Mutating a nanobody against a DNA alkylation repair protein

The target, a DNA alkylation repair protein: MYKELEAALLAQKNPQDAAFLQRFFKTGAGEYGEGDKFLGVRVPNVRAVTKQYYKDLSIKDVAELLKSPWHEVRLSALVAMTLQFPKAELCYKTALYKLYIKNIGIGINNWDLVDISCPHIVGAYVFNTDTAALHALARGGLWQKRVAVISTFYFLRKGIVEESLYICELLVDEKHDLLQKAVGWCLREIGKIDEPVLLTFLEQHAATMPRTMLRYSLEKLPQVRRLYYMSLKK

The starting nanobody: QVQLQESGGGLVQAGGSLRLSCKASGIDLRNIAVTWYRQAPGKERELVALIQDGIGTLTVDSVKGRFTISRDNVQNTVYLEMNNLKPEDTAVYYCNAESFVEQTDYWGQGTQVTVSS

The two are predicted to dock like this:
Amino acid sequence: MYKELEAALLAQKNPQDAAFLQRFFKTGAGEYGEGDKFLGVRVPNVRAVTKQYYKDLSIKDVAELLKSPWHEVRLSALVAMTLQFPKAELCYKTALYKLYIKNIGIGINNWDLVDISCPHIVGAYVFNTDTAALHALARGGLWQKRVAVISTFYFLRKGIVEESLYICELLVDEKHDLLQKAVGWCLREIGKIDEPVLLTFLEQHAATMPRTMLRYSLEKLPQVRRLYYMSLKK
Amino acid sequence: QVQLQESGGGLVQAGGSLRLSCKASGIDLRNIAVTWYRQAPGKERELVALIQDGIGTLTVDSVKGRFTISRDNVQNTVYLEMNNLKPEDTAVYYCNAESFVEQTDYWGQGTQVTVSS
């Protein structure tokens, strides 16, 4: 069944859009997406094709799709996993989760692949089991760290800020641009739910945290508070 | 309820300029991928420009140097500034907003751009 899904995606190949996407997702030498290849299929179409097949994919089928050299085929695998997850029995949820973790930094190797998938698989799984796995991810590489913070968006949608806050504390000194922006984004979302929690974090960290991260976290605060926290610097 | 509303289309002479707007309500465009597409009569919809806040912007080669995509966080609006318009730019222009974490996207109804010679 996975070969039919792969064939359907290949049938929508668009070389001009592929070249565009390869520049946008930074696939050149030394860039964070180095060496990746695109078909030129945009995300709404990937989701539409995936919805036709996801019910018929086994865990082995999804694992094969995650090995694809094509970015959009791996994206489809992750979308399929997110569609299977809510209705799956616990043993299959565990299989999806373990497959996901094994593939971080391998088949799951760019920000879009992380962001579209991890709240619905990793976030959902640890919400009902053990959040200690997120702490371990926060000690890993670039993509493990991004999975750690973005997976907590599952908790944020339920109004729960504590895991997001804890992961943001662990990652507050991160140097990579994509992590500073992800943590800043997460902090902004915390502030939308519970502004005093954000302000307490900023009292502790605003003077020393990366400026990009700070700017992102402040965006929904009133101008007076934004100017105040930006002025704090060591 | 999420809505995207395109505006700023119309009839313009070749060499002229237009500024398209994609204004969102019910969704914050921060950390949302916004893509402008266009569809000329009898042709397939084609990608024109993409902005993902926190990542960057990019335009296709056919409009490079002439079109600029940008965003205004206060107005919750993404713009397509179109300069030196040509008859081949004539199309219906659509914006698409994609939320990766929510696994959902939204389309506007489109705005017509007509470039006369």

The site is mostly helical. The target presents aromatic side chains (F20, F24, W111, W185) among basic ones (R42, R47, R188) and acidic ones (D112, D115, E219), and the nanobody meets them with all three CDRs and part of its framework. Numbering is sequential along each chain and follows no antibody scheme. All structures and binding effects here are computed, not measured. Each variant is made from the incumbent, the best design so far.

1. The mutation is L to Y at position 50 in CDR2, where the leucine rests against target F20 and F24. In predicted binding, this is neither a gain nor a loss, so the starting design stays. The tyrosine keeps both partners and reaches target R42, suggesting room for a ring but little reward.

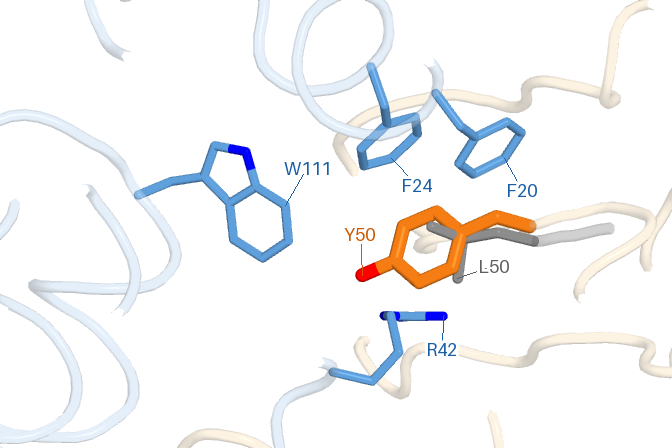
L to Y at position 50, with the old side chain gray, the new one orange, and target F20, F24, R42 and W111 blue. The close-ups each come from a single predicted structure, whose polar contacts are dashed; a bond that most other predictions lack is treated as absent in the text.

2. Next is Q to E at position 103 in CDR3. The glutamine hydrogen-bonds to target T82 and the I116 backbone, and touches H120. Predicted affinity is diminished versus the incumbent. The glutamate keeps H120 and gains a backbone hydrogen bond with target R47, but loses both original bonds, probably because a carboxylate cannot donate as an amide does.

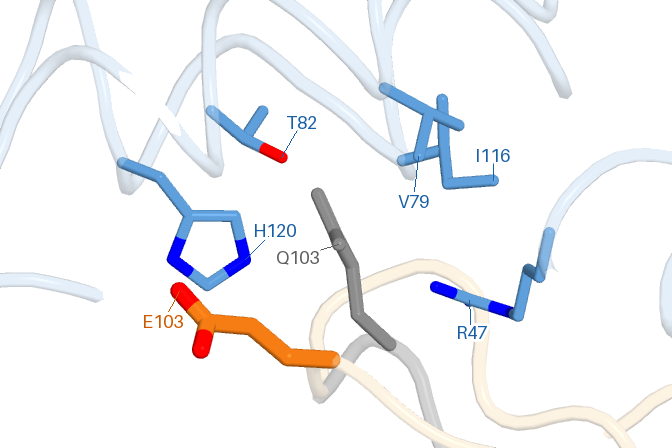
Q to E at position 103, with target R47, T82, I116 and H120.

3. This variant combines R to I at position 30 and T to A at position 35, both in CDR1, with G to M at position 56 in CDR2. The arginine forms a salt bridge with target E219, the threonine hydrogen-bonds to target R42, and the glycine grazes target F24. The model expects binding to fall. The methionine settles against F24, but both polar links disappear, which may outweigh the added packing.

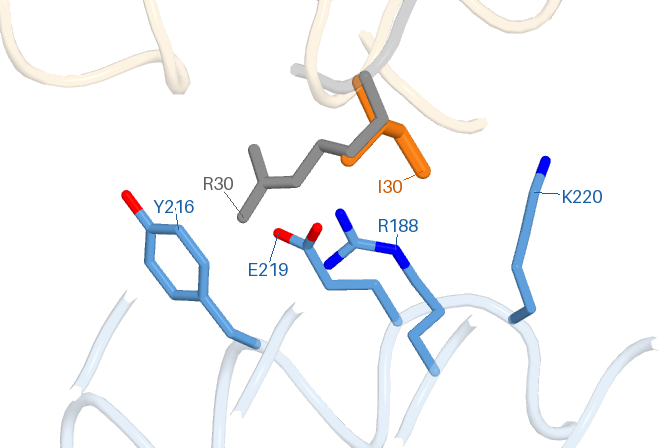
R to I at position 30, with target R188, Y216, E219 and K220.

4. Here we have I to V at position 55, G to N at position 56 and F to M at position 100. The isoleucine contacts target F24 and W111, the glycine skims F24, and the CDR3 phenylalanine nestles among target V43, W111, D112, D115 and I116. Per the model, the set probably impairs recognition severely. The asparagine reaches F24, but the valine trades both aromatics for target K181, and the methionine loses V43 and W111. Uncovering W111 at two positions is a plausible cause.

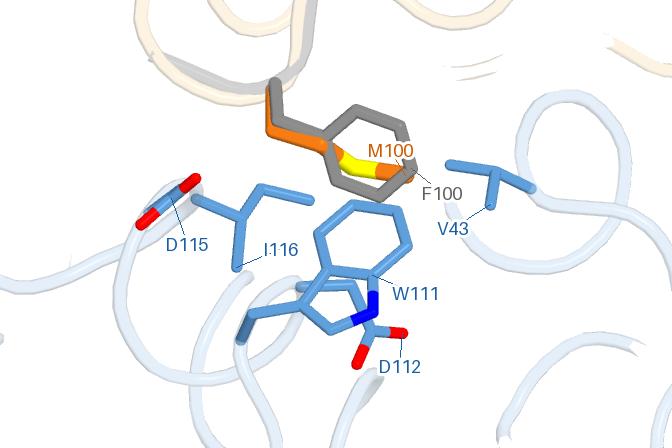
F to M at position 100, with target V43, W111, D112, D115 and I116.

5. L to M at position 58 alters a CDR2 residue lying across target F20, R23 and F24. Modelled binding is about level with the incumbent, which stays. The methionine touches the same residues, so the two hydrophobic side chains look interchangeable here.

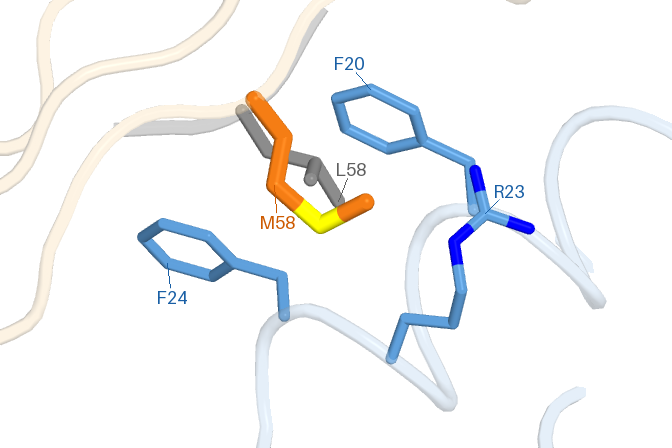
L to M at position 58, with target F20, R23 and F24.

6. E to W at position 98 replaces a CDR3 glutamate that touches target V43 and pairs with target R47. Computed affinity is greatly diminished. The tryptophan retains V43 but cannot form the salt bridge, and binder T35 loses its hydrogen bond to target R42. Lost charge and added bulk could both contribute.

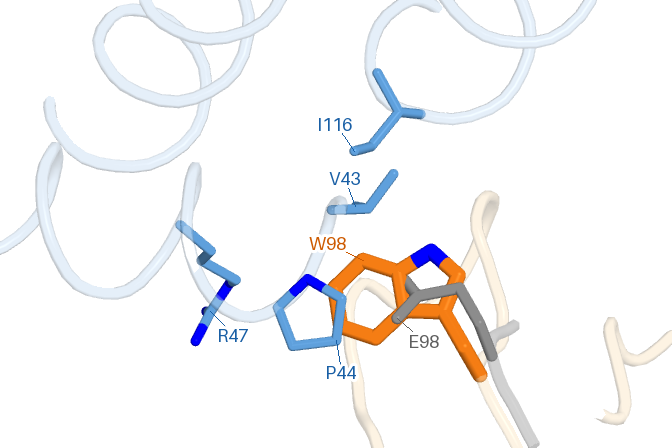
E to W at position 98, with target V43, P44, R47 and I116.

7. F to Y at position 100 adds a hydroxyl to the ring surrounded by target V43, W111, D112, D115 and I116. The model expects binding to rise, and this becomes the incumbent. The tyrosine keeps the same neighbours, while binder R30 gains contact with target Y216 and binder T35 and Y37 lose hydrogen bonds to target R42. A hydroxyl may suit the nearby aspartates, but the contacts do not clearly explain the gain.

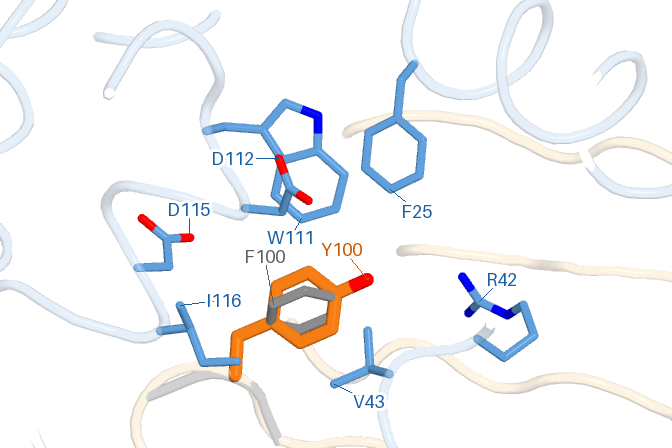
F to Y at position 100, with target V43, W111, D112, D115 and I116.

8. The mutations are Q to R at position 52 and L to G at position 58 in CDR2, plus D to Q at position 105 in CDR3. The old glutamine touches target F24 and W111, the leucine covers target F20, R23 and F24, and the aspartate meets target P44 and pairs with R47. Per the model, the combination probably enhances recognition, and all three are carried forward. The arginine keeps W111 and forms a salt bridge with target D115, despite nearby target R146. That bridge may help offset the packing surrendered at 58 and the ion pair lost at 105.

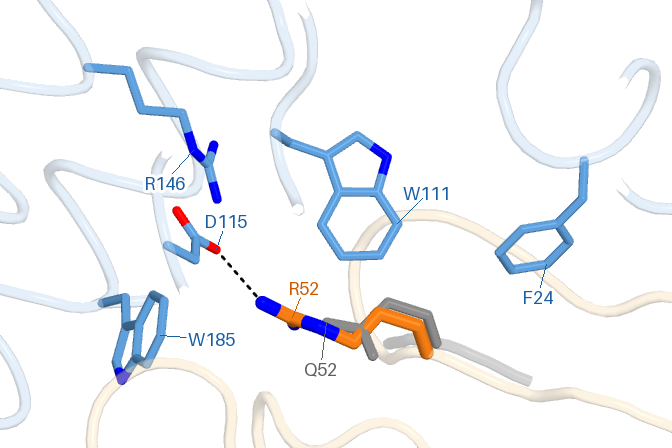
Q to R at position 52, with target F24, W111, D115 and R146.

9. This variant makes R to N at position 30, N to H at position 31, G to L at position 58 and Y to F at position 100. The arginine pairs with target E219, the old asparagine hydrogen-bonds to target R188, the glycine brushes target F20 and F24, and the tyrosine sits by target W111. In predicted binding, this is a large step backward. The E219 salt bridge becomes a hydrogen bond and the R188 bond vanishes, while the leucine covers F20 and F24. The CDR1 losses probably compound the cost of undoing the tyrosine.

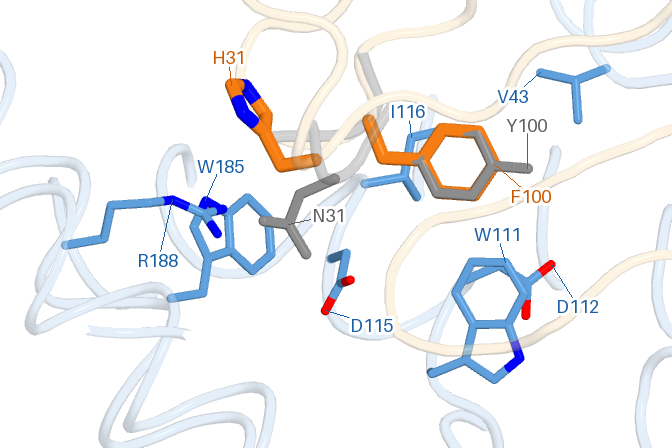
Y to F at position 100 and N to H at position 31, with target W111, D115, W185 and R188.

10. Next come G to N at position 54, T to L at position 59, S to N at position 99 and Q to N at position 103. The glycine backbone hydrogen-bonds to target K181 and the glutamine to target T82, while the threonine and serine make only glancing contacts. Predicted affinity is diminished. Binder N54 adds a hydrogen bond to target Y216, but N103 exchanges T82 for target R47. The shorter amide may not reach T82, though no mutation is isolated here.

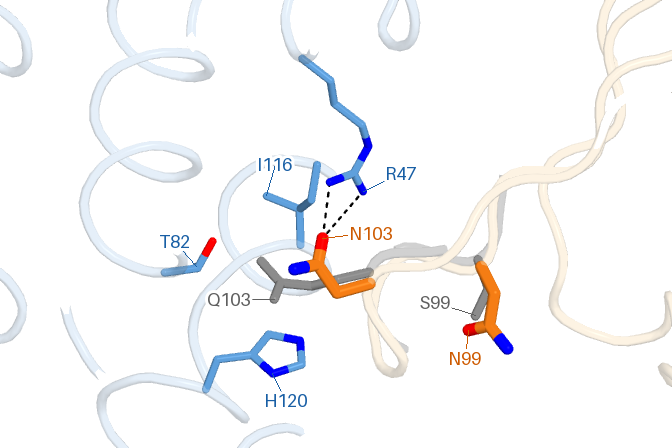
Q to N at position 103 and S to N at position 99, with target R47, T82, I116 and H120.

11. The set is N to V at position 31, R to S at position 52, I to T at position 55 and S to A at position 99. On the target, the asparagine bonds to R188, the arginine pairs with D115, the isoleucine contacts F24 and W111, and the serine grazes R47. The model expects binding to fall. The threonine adds contacts with target F25 and K26, but the R188 bond and D115 bridge are gone, and these losses probably dominate.

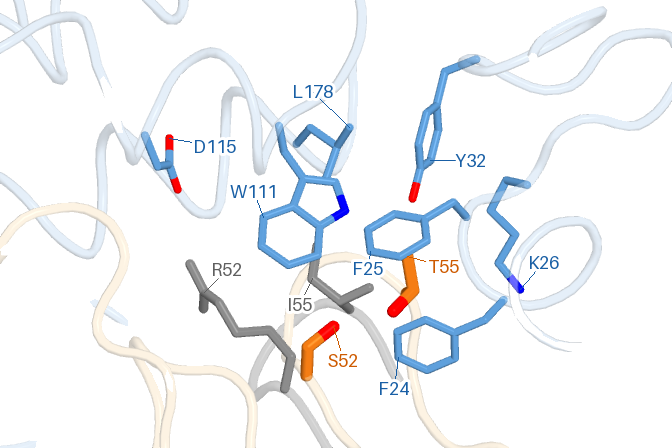
I to T at position 55 and R to S at position 52, with target F24, F25, K26, W111 and D115.

12. This variant joins L to E at position 50, G to V at position 56, N to F at position 96 and E to D at position 102. The leucine lies against target F20 and F24, the glycine and asparagine skim target F24 and P44 respectively, and the old glutamate pairs with target R157. Per the model, recognition is probably badly impaired. The nanobody cannot be placed reliably, so there are no new contacts to interpret. Burying a charge against two phenylalanines is one possible cause.

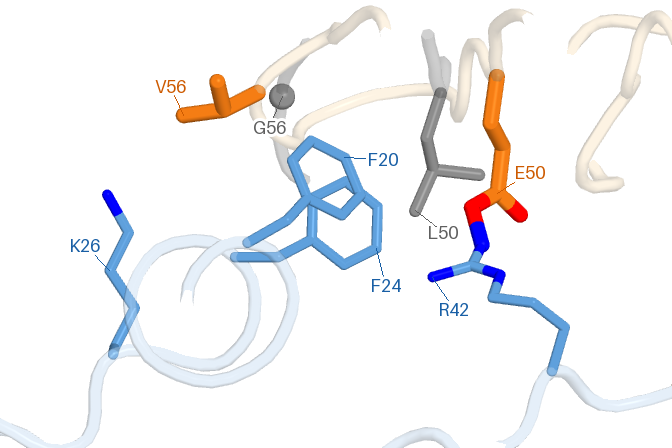
L to E at position 50 and G to V at position 56, with target F20, F24, K26 and R42.

13. G to I at position 58 puts a branched side chain where the glycine scarcely meets target F20 and F24. In modelled binding, this is a step backward. The isoleucine contacts both rings and target R23 with nothing lost elsewhere, so contacts do not explain the result. Perhaps the backbone benefits from glycine's freedom.

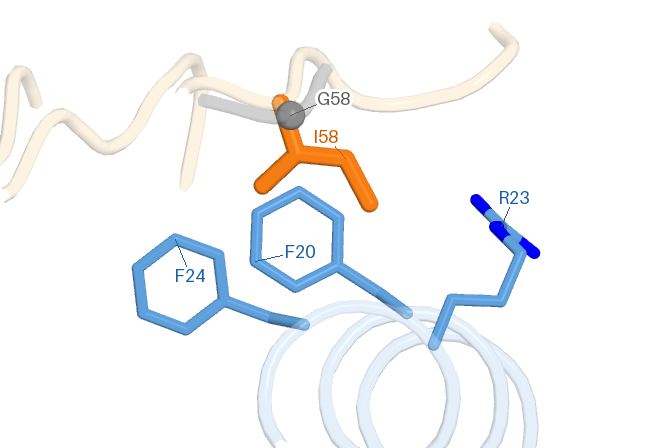
G to I at position 58, with target F20, R23 and F24.

14. The mutations are A to L at position 33, T to S at position 57, S to D at position 99 and E to A at position 102. The CDR1 alanine has no stable target contact, the threonine and serine graze target F24 and R47 respectively, and the glutamate pairs with target R157. The model expects binding to rise, and this becomes the incumbent. The leucine reaches F24 and binder Q103 gains a hydrogen bond to target R47, while the other new residues make little contact. These gains plausibly outweigh the lost R157 bridge, though credit cannot be assigned singly.

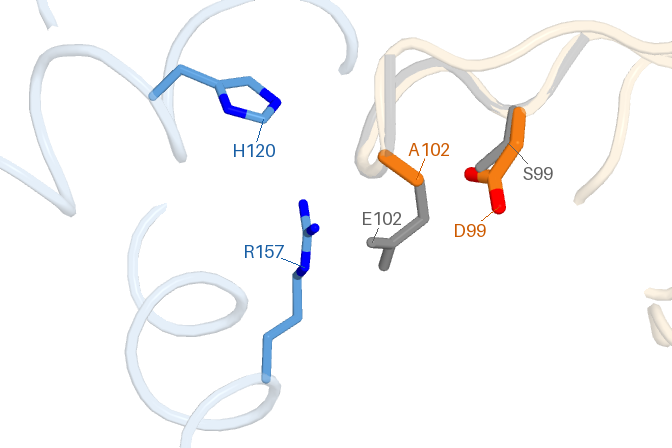
E to A at position 102 and S to D at position 99, with target H120 and R157.

The best design carries the mutations of variants 7, 8 and 14, has a confidently modelled interface, and is predicted to bind far better than the start: QVQLQESGGGLVQAGGSLRLSCKASGIDLRNILVTWYRQAPGKERELVALIRDGIGSGTVDSVKGRFTISRDNVQNTVYLEMNNLKPEDTAVYYCNAEDYVAQTQYWGQGTQVTVSS

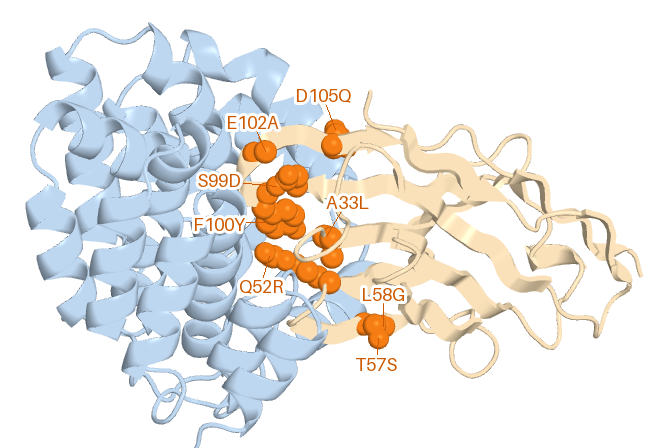
The final complex, with the target pale blue, the nanobody pale orange, and side chains that differ from the start as orange spheres.

The predictions favor a binder that covers the target's aromatics. That means a ring at binder position 100, preferably tyrosine, against target W111, and hydrophobic side chains at 33, 50 and 55 around target F24. They also favor matched polar partners: binder E98 with target R47, binder Q103 with target T82 and, on evidence from combined mutations only, binder R52 and R30 with target D115 and E219. Glycine is preferred at 58, and the salt bridges from 102 and 105 appear dispensable. The predictions argue against tryptophan at 98, glutamate at 103, isoleucine at 58 and, less certainly, a charge at 50 or smaller side chains against target W111.